A phenylalanine on a β-strand marks one side of the binding site on TsaE, a tRNA threonylcarbamoyladenosine biosynthesis protein from Bacillota. Beside it lies a helix rich in alanine and leucine. The binder is a helical miniprotein of 70 residues. All structures and outcomes here are computed, and none has been checked by experiment.

Target sequence: MHREELFSGFAAETQSEEETTALGRALAGCLKKGDRLLLYGEPGAGKTALTRGICQGLGYDDYVTSPTFAIVNQYPARIPVYHFDLYRISPEDLYDIGVEEYLGGDGICIVEWPDGAEDILGEPSIRIGIEKAGECLRRVSILGGKGEGR

Starting binder sequence: PKSIEEEIRELRPKVEAALERARASGDPEKIEDAEFNLRYFDMTAAFALGEGSESFKRLAVAILRVIANQ

Predicted structure:
Amino acid sequence: MHREELFSGFAAETQSEEETTALGRALAGCLKKGDRLLLYGEPGAGKTALTRGICQGLGYDDYVTSPTFAIVNQYPARIPVYHFDLYRISPEDLYDIGVEEYLGGDGICIVEWPDGAEDILGEPSIRIGIEKAGECLRRVSILGGKGEGR
Amino acid sequence: PKSIEEEIRELRPKVEAALERARASGDPEKIEDAEFNLRYFDMTAAFALGEGSESFKRLAVAILRVIANQ
Repeated sequence: MHREELFSGFAAETQSEEETTALGRALAGCLKKGDRLLLYGEPGAGKTALTRGICQGLGYDDYVTSPTFAIVNQYPARIPVYHFDLYRISPEDLYDIGVEEYLGGDGICIVEWPDGAEDILGEPSIRIGIEKAGECLRRVSILGGKGEGR
Repeated sequence: PKSIEEEIRELRPKVEAALERARASGDPEKIEDAEFNLRYFDMTAAFALGEGSESFKRLAVAILRVIANQ
């Protein structure tokens, strides 16, 4: 199976925050430099837990928290991770921080709350939706970023 | 239909062969990358064999298939 098939559509239920983090650890093995991941979901759905798992899978075991006010956190993993939270961010703010240098850089960009900024962020490698399906249950949907980029 | 254990047994030799090729190349970066891939494979295999939901296990197996083809 090529990763484009994996990225074109899968769904999984997780039964705890730890399982969502474990999913992130497993996904890290399929990521490479230049990848852009867009994470969708309501507050508390598990976006940061998934991001923490990805960082762990890349060898970074320190704090991973949403960069709500910092806009971007950088984690020096085996592949650098640039972690964005755009909840409070205007398109102008993205240009001011030079977001395009991160997107074209040597790391992996993980973007929480990409809604309304997709034009600036461009075509991602993958979109991931996380929905609450119960108190501890989450439905994680892996959606493609369109592999026909030629 | 193949069991998860059977899938792992069929896929792991591909990851091992990639590591063998990397070692034969003598390239330290290729060797390190192939060693990480084997660790990713074994970690993900443990998730696939664990106590997760069926959909989580199916996704873990799909990830194993991707790792084994890199």

Binder helix 3 lies against target M1, L6, F10, L23 and L27, while helix 2 runs past target R25, A26 and G29 toward R78. Each candidate makes changes to the baseline, the best binder up to that point.

## Candidate 1

For F47Q/L59F, predicted affinity is lower than the baseline's. In helix 2, F47 rests on target A22, R25 and A26, whereas Q47 only hydrogen-bonds to R25. In helix 3, F59 keeps leucine's contacts with target F10, L23 and I142 but trades A12 for A26 and L27. Binder T44 and I63 lose touch with target A26 and L6, respectively, and binder S53 gains contacts with target Q15 and E19. The larger ring may displace its neighbours, though either change could be responsible.

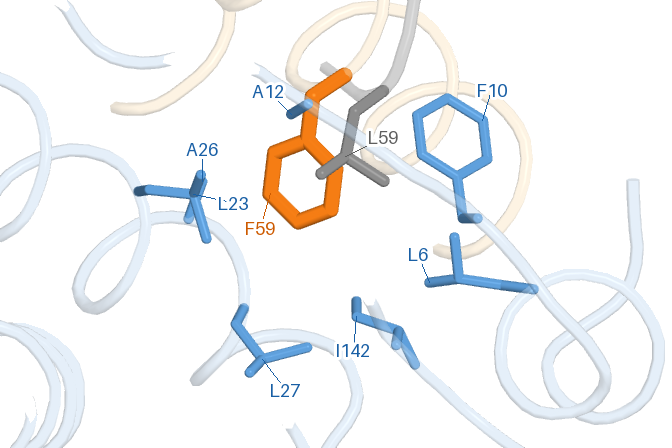
L59F among target F10, A12, L23, A26, L27 and I142, with the old side chain gray, the new one orange and target residues blue. The close-ups each come from a single predicted structure, whose polar contacts are dashed; some don't hold up in repeat predictions, and the text doesn't count them.

## Candidate 2

The modelled grip of F47D/I63F on the target loosens sharply. D47 forms a salt bridge with target R25 and keeps A22, but leaves A26. F63 meets the same target residues as isoleucine: L6, A26, L27 and C30. Binder Y40, however, moves its backbone hydrogen bond from target G57 to A26, and binder Q70 loses its bond to target G29. An oversized residue at 63 could explain that shift.

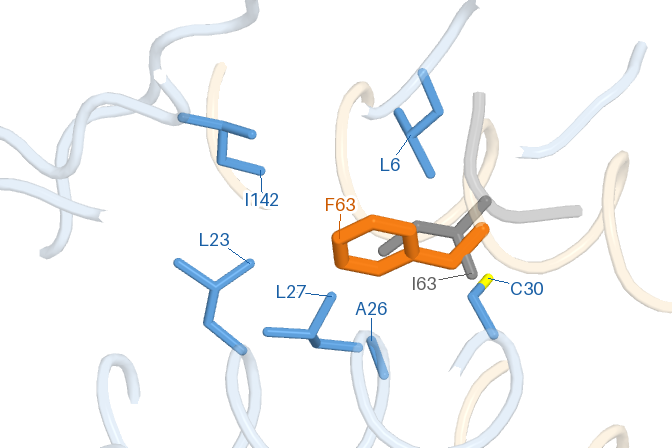
I63F with target L6, L23, A26, L27, C30 and I142.

## Candidate 3

K30A/Y40R/I63D probably binds far more loosely than the baseline, and the prediction finds no reliable placement for it. Binder K30 has no stable contact to lose, while Y40 covers target A28, G29 and G57. I63D puts a carboxylate against the nonpolar target residues L6 and L27. Burying a charge without a partner is costly, making this the likeliest cause.

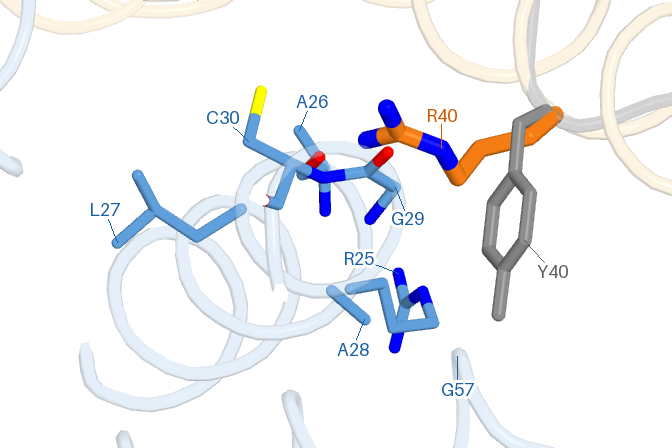
Y40R, overlaid on the baseline pose, near target A28, G29 and G57.

## Candidate 4

E32A/L59K/A62E is expected to weaken the complex greatly, and its binding geometry is uncertain. Binder E32 only grazes target R78. L59 and A62, in contrast, both sit against target F10, with L59 also reaching L23 and I142. Charged replacements plausibly disrupt this hydrophobic patch.

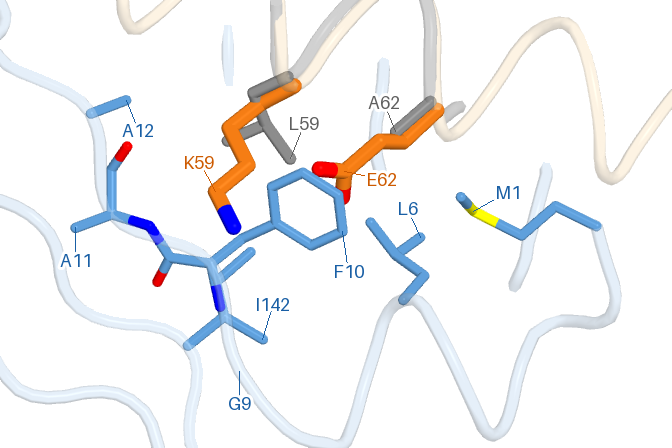
L59K and A62E, overlaid on the baseline pose, near target M1, F10, A12 and I142.

## Candidate 5

With N37D/T44V/E51Y, the binder's computed affinity falls steeply. Position 37 has no lasting contact in either form, V44 meets target A26 as threonine does, and Y51 loses a faint loop contact with target Q15. These local differences do little to explain the drop. As in candidate 2, binder Y40 shifts from target G57 toward A26, and Q70 releases the backbone of target G29.

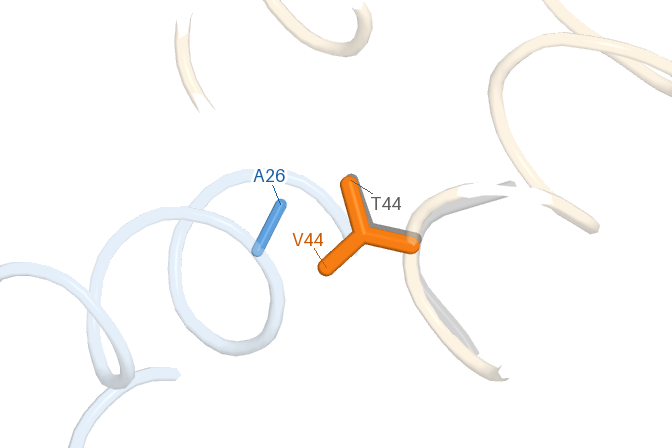
T44V beside target A26.

## Candidate 6

In R58H/A62W, predicted recognition of the target is much poorer, and no dependable pose emerges. Both positions are in helix 3, where R58 only brushes target F10 and A62 fits against M1 and F10. Tryptophan probably needs more room than this spot offers, although the histidine's contribution is not separated.

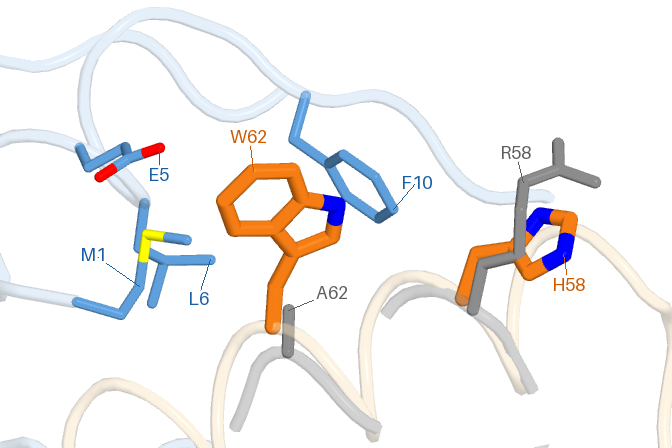
A62W and R58H near target M1, E5, L6 and F10.

## Candidate 7

For D33E/V66E/N69D, modelled affinity is far below the baseline's, with the binder's position unresolved. In the baseline, D33 pairs with target R78, V66 nestles among target M1, R3, L6 and C30, and N69 hydrogen-bonds to the M1 backbone. D33E preserves charge, so the new acids are stronger suspects. E66 would enter largely nonpolar surroundings, and D69 lacks asparagine's hydrogen-bond donor.

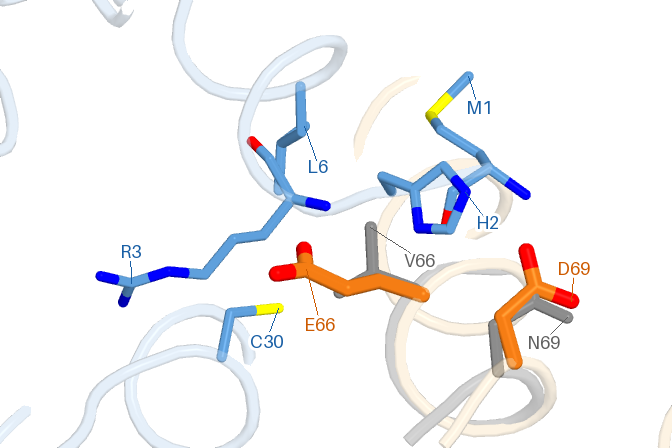
V66E and N69D, overlaid on the baseline pose, near target M1, R3, L6 and C30.

## Candidate 8

The predicted grip of S53K/F56R slackens drastically, leaving no trustworthy model of the complex. Binder S53, in the loop before helix 3, hydrogen-bonds to the backbone of target E13, and F56 lies on target L23. Long cationic side chains seem poor substitutes for either a short hydroxyl or a hydrophobic ring.

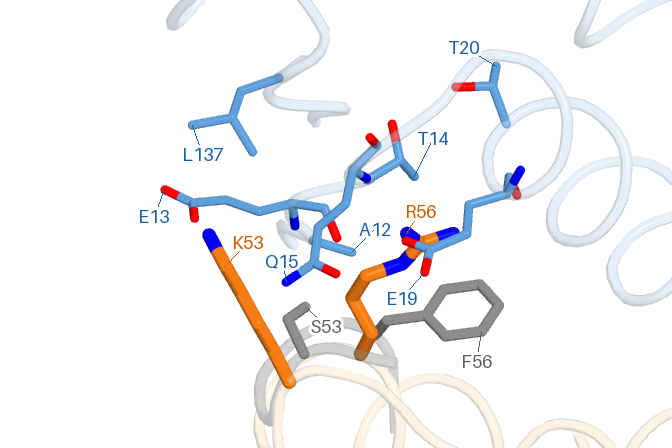
F56R and S53K, overlaid on the baseline pose, near target E13, T14, Q15 and E19.

## Candidate 9

R58Q/R65K is predicted to bind more tightly than the baseline. Q58 gives up arginine's marginal contact with target F10, and K65 only skims target M1, on which R65 rests. Binder I63 also loses contact with target L6. The contacts therefore do not explain the gain. Both changes enter the baseline.

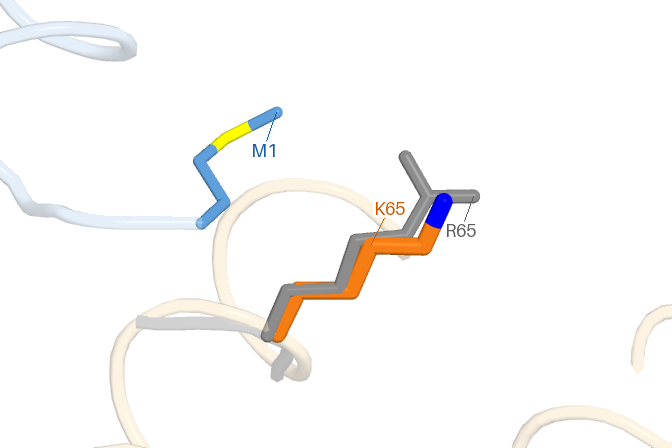
R65K beside target M1.

## Candidate 10

F47E/E51P/A60L is expected to strengthen the complex. E47 retains target A22, gives up A26 and replaces the ring's packing on R25 with a salt bridge. P51 lightly touches target E19 instead of Q15, and L60 just reaches target L23 and A26, where alanine has no stable contact. Proline may stiffen the loop, and leucine may extend the hydrophobic face. D47 makes the same bridge in the much weaker-scoring candidate 2, so that pairing alone does not ensure a gain. All three changes are carried forward.

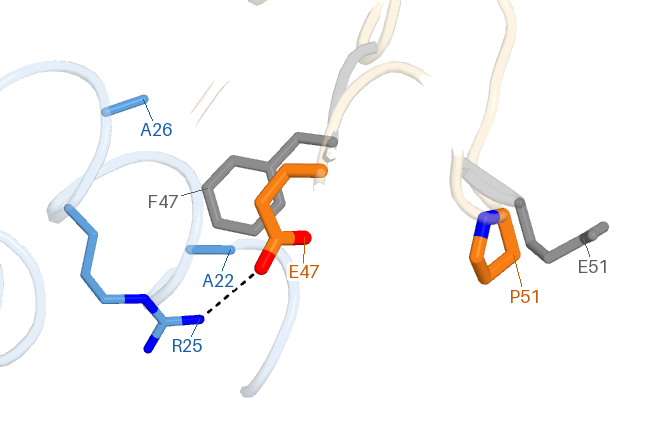
F47E and E51P, with target A22, R25 and A26.

## Candidate 11

With F36Y/L64M, computed affinity rises. Y36 in helix 2 lies against target R78 as phenylalanine does, and its hydroxyl may suit that polar setting. Position 64 in helix 3 stays out of regular contact. The bridge between binder E47 and target R25 disappears, which suggests it is dispensable. No new contact clearly accounts for the gain, and both changes join the baseline.

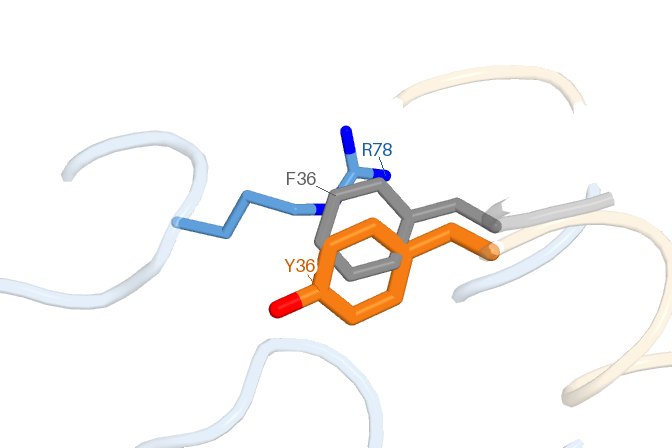
F36Y beside target R78.

## Candidate 12

In I63K/V66I, modelled recognition is far poorer than in the baseline, and the binder cannot be placed with confidence. Lysine brings a charge to where I63 meets target L6, A26 and L27, echoing the aspartate of candidate 3. V66I is chemically milder, though its extra carbon could crowd target M1, R3, L6 and C30.

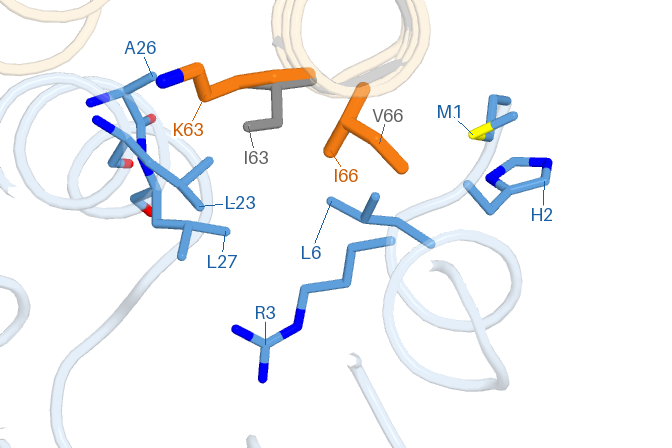
I63K and V66I, overlaid on the baseline pose, near target M1, R3, L6, A26 and L27.

## Candidate 13

For S55E/I67V, predicted affinity is lower. At the start of helix 3, E55 keeps target A12 and gains a salt bridge with R139, but loses serine's hydrogen bond to the E13 backbone. V67 touches target G29 as isoleucine does, while binder Y40 loses its bond to target G57. The new bridge may not repay the lost backbone bonds.

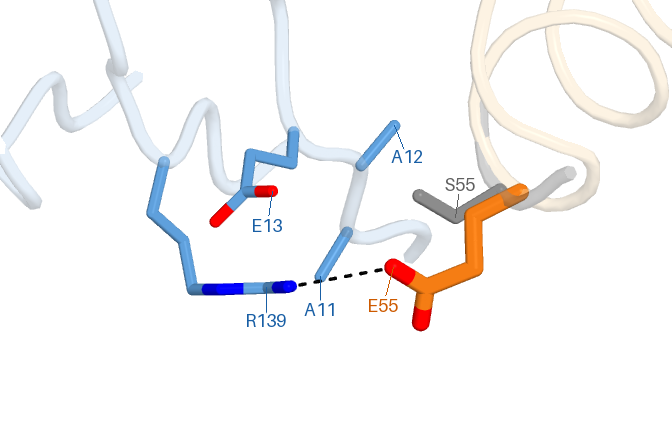
S55E with target A11, A12, E13 and R139.

## Candidate 14

The computed grip of Y40K/P51A/N69S neither tightens nor loosens appreciably, so the baseline stands. K40 keeps target G29 and the G57 backbone bond, but drops A28 and tyrosine's hydrogen bond to R78. Binder Y36 may compensate through new bonds to the target A28 and G57 backbones, and the bridge from binder E47 to target R25 returns. A51 still grazes target E19, and S69 still bonds to the target M1 backbone. Position 40 can thus carry a positive charge, which adds to the suspicion on I63D in candidate 3.

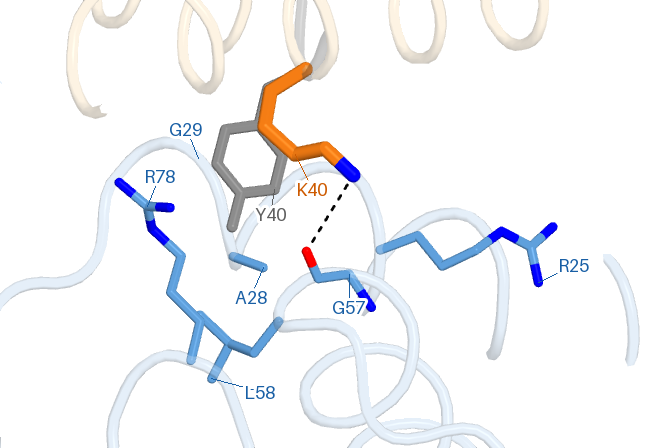
Y40K near target A28, G29, G57 and R78.

## Candidate 15

Y36D/M43Y is probably indistinguishable from the baseline in affinity and is not adopted. D36 forms a salt bridge with target R78 while binder D33 loses its own, so the arginine simply changes partners. M43 rests on target R25, whereas Y43 spreads over A22, R25 and A26 and hydrogen-bonds to R25 and the A22 backbone. These additions may offset the loss of the ring at 36.

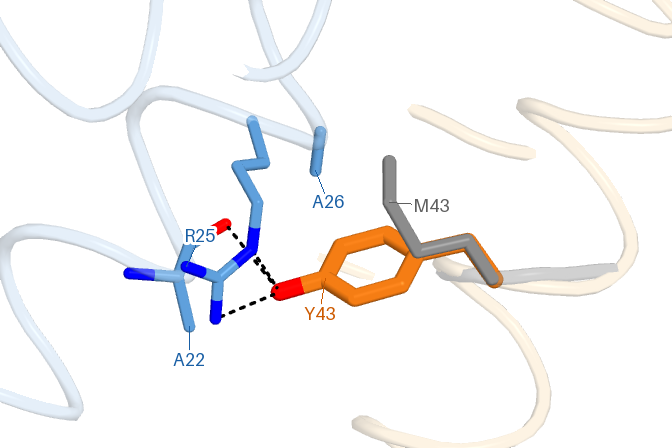
M43Y with target A22, R25 and A26.

## Candidate 16

T44I/S55H/K65A is expected to weaken the complex severely. I44 still meets target A26, and A65, like lysine, only skims target M1. H55 loses serine's packing on target A12 and its bond to the E13 backbone, keeping just faint contact with that strand. Loss of this bond recalls candidate 13, and loss of the threonine hydroxyl recalls candidate 5, so either could contribute.

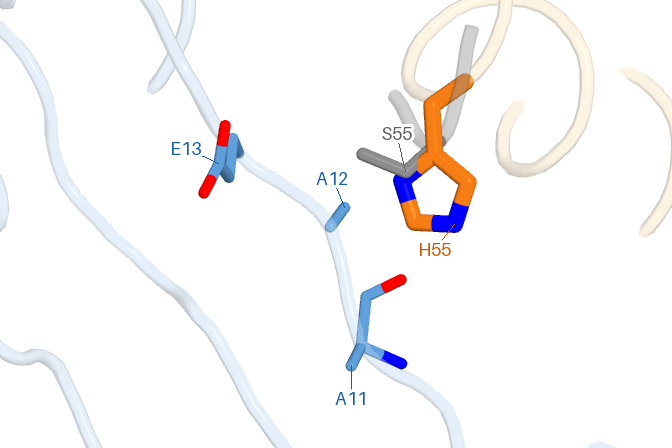
S55H beside target A11, A12 and E13.

## What the predictions favor

The best design is candidate 11, which carries F36Y/F47E/E51P/R58Q/A60L/L64M/R65K. It has a confidently modelled interface and is predicted to bind far better than the starting binder.

Final binder sequence: PKSIEEEIRELRPKVEAALERARASGDPEKIEDAEYNLRYFDMTAAEALGPGSESFKQLLVAIMKVIANQ

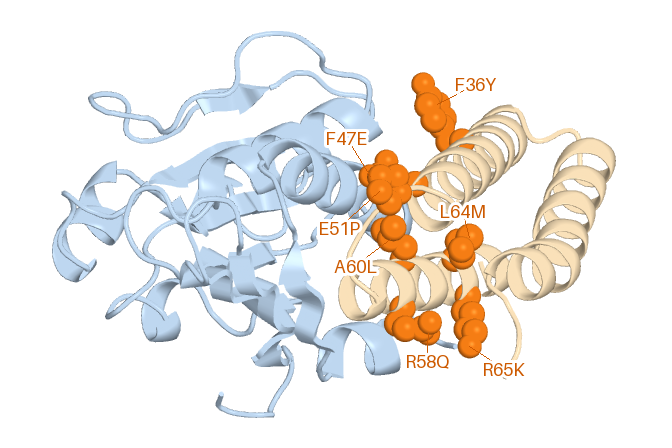
The final complex, with the target pale blue, the binder pale orange and side chains that differ from the start as orange spheres.

Because every candidate combines changes, the preferences at single positions are inferences. The predictions favor a closely fitted, nonpolar face on helix 3: F56 near target T14 and E19, L59 on F10 and L23, a small A62 against M1 and F10, I63 on L6, A26 and L27, and V66 beside L6 and C30. Every candidate that puts a charge or a new aromatic ring at these positions fares worse, so both are best avoided.

Around this core, the predictions favor hydrogen bonds to the target backbone. Binder serines 53 and 55 engage E13, asparagine or serine at 69 engages M1, Q70 engages G29, and tyrosine or lysine at 40 engages G57. Threonine appears preferable to valine or isoleucine at 44, opposite target A26.

The rest of helix 2 is more tolerant, with an aspartate at 33 or 36 pairing with target R78 and methionine or tyrosine at 43 covering R25. New salt bridges are no dependable route to higher predicted affinity. The gains come from changes at the margins that leave the core residues and backbone bonds in place.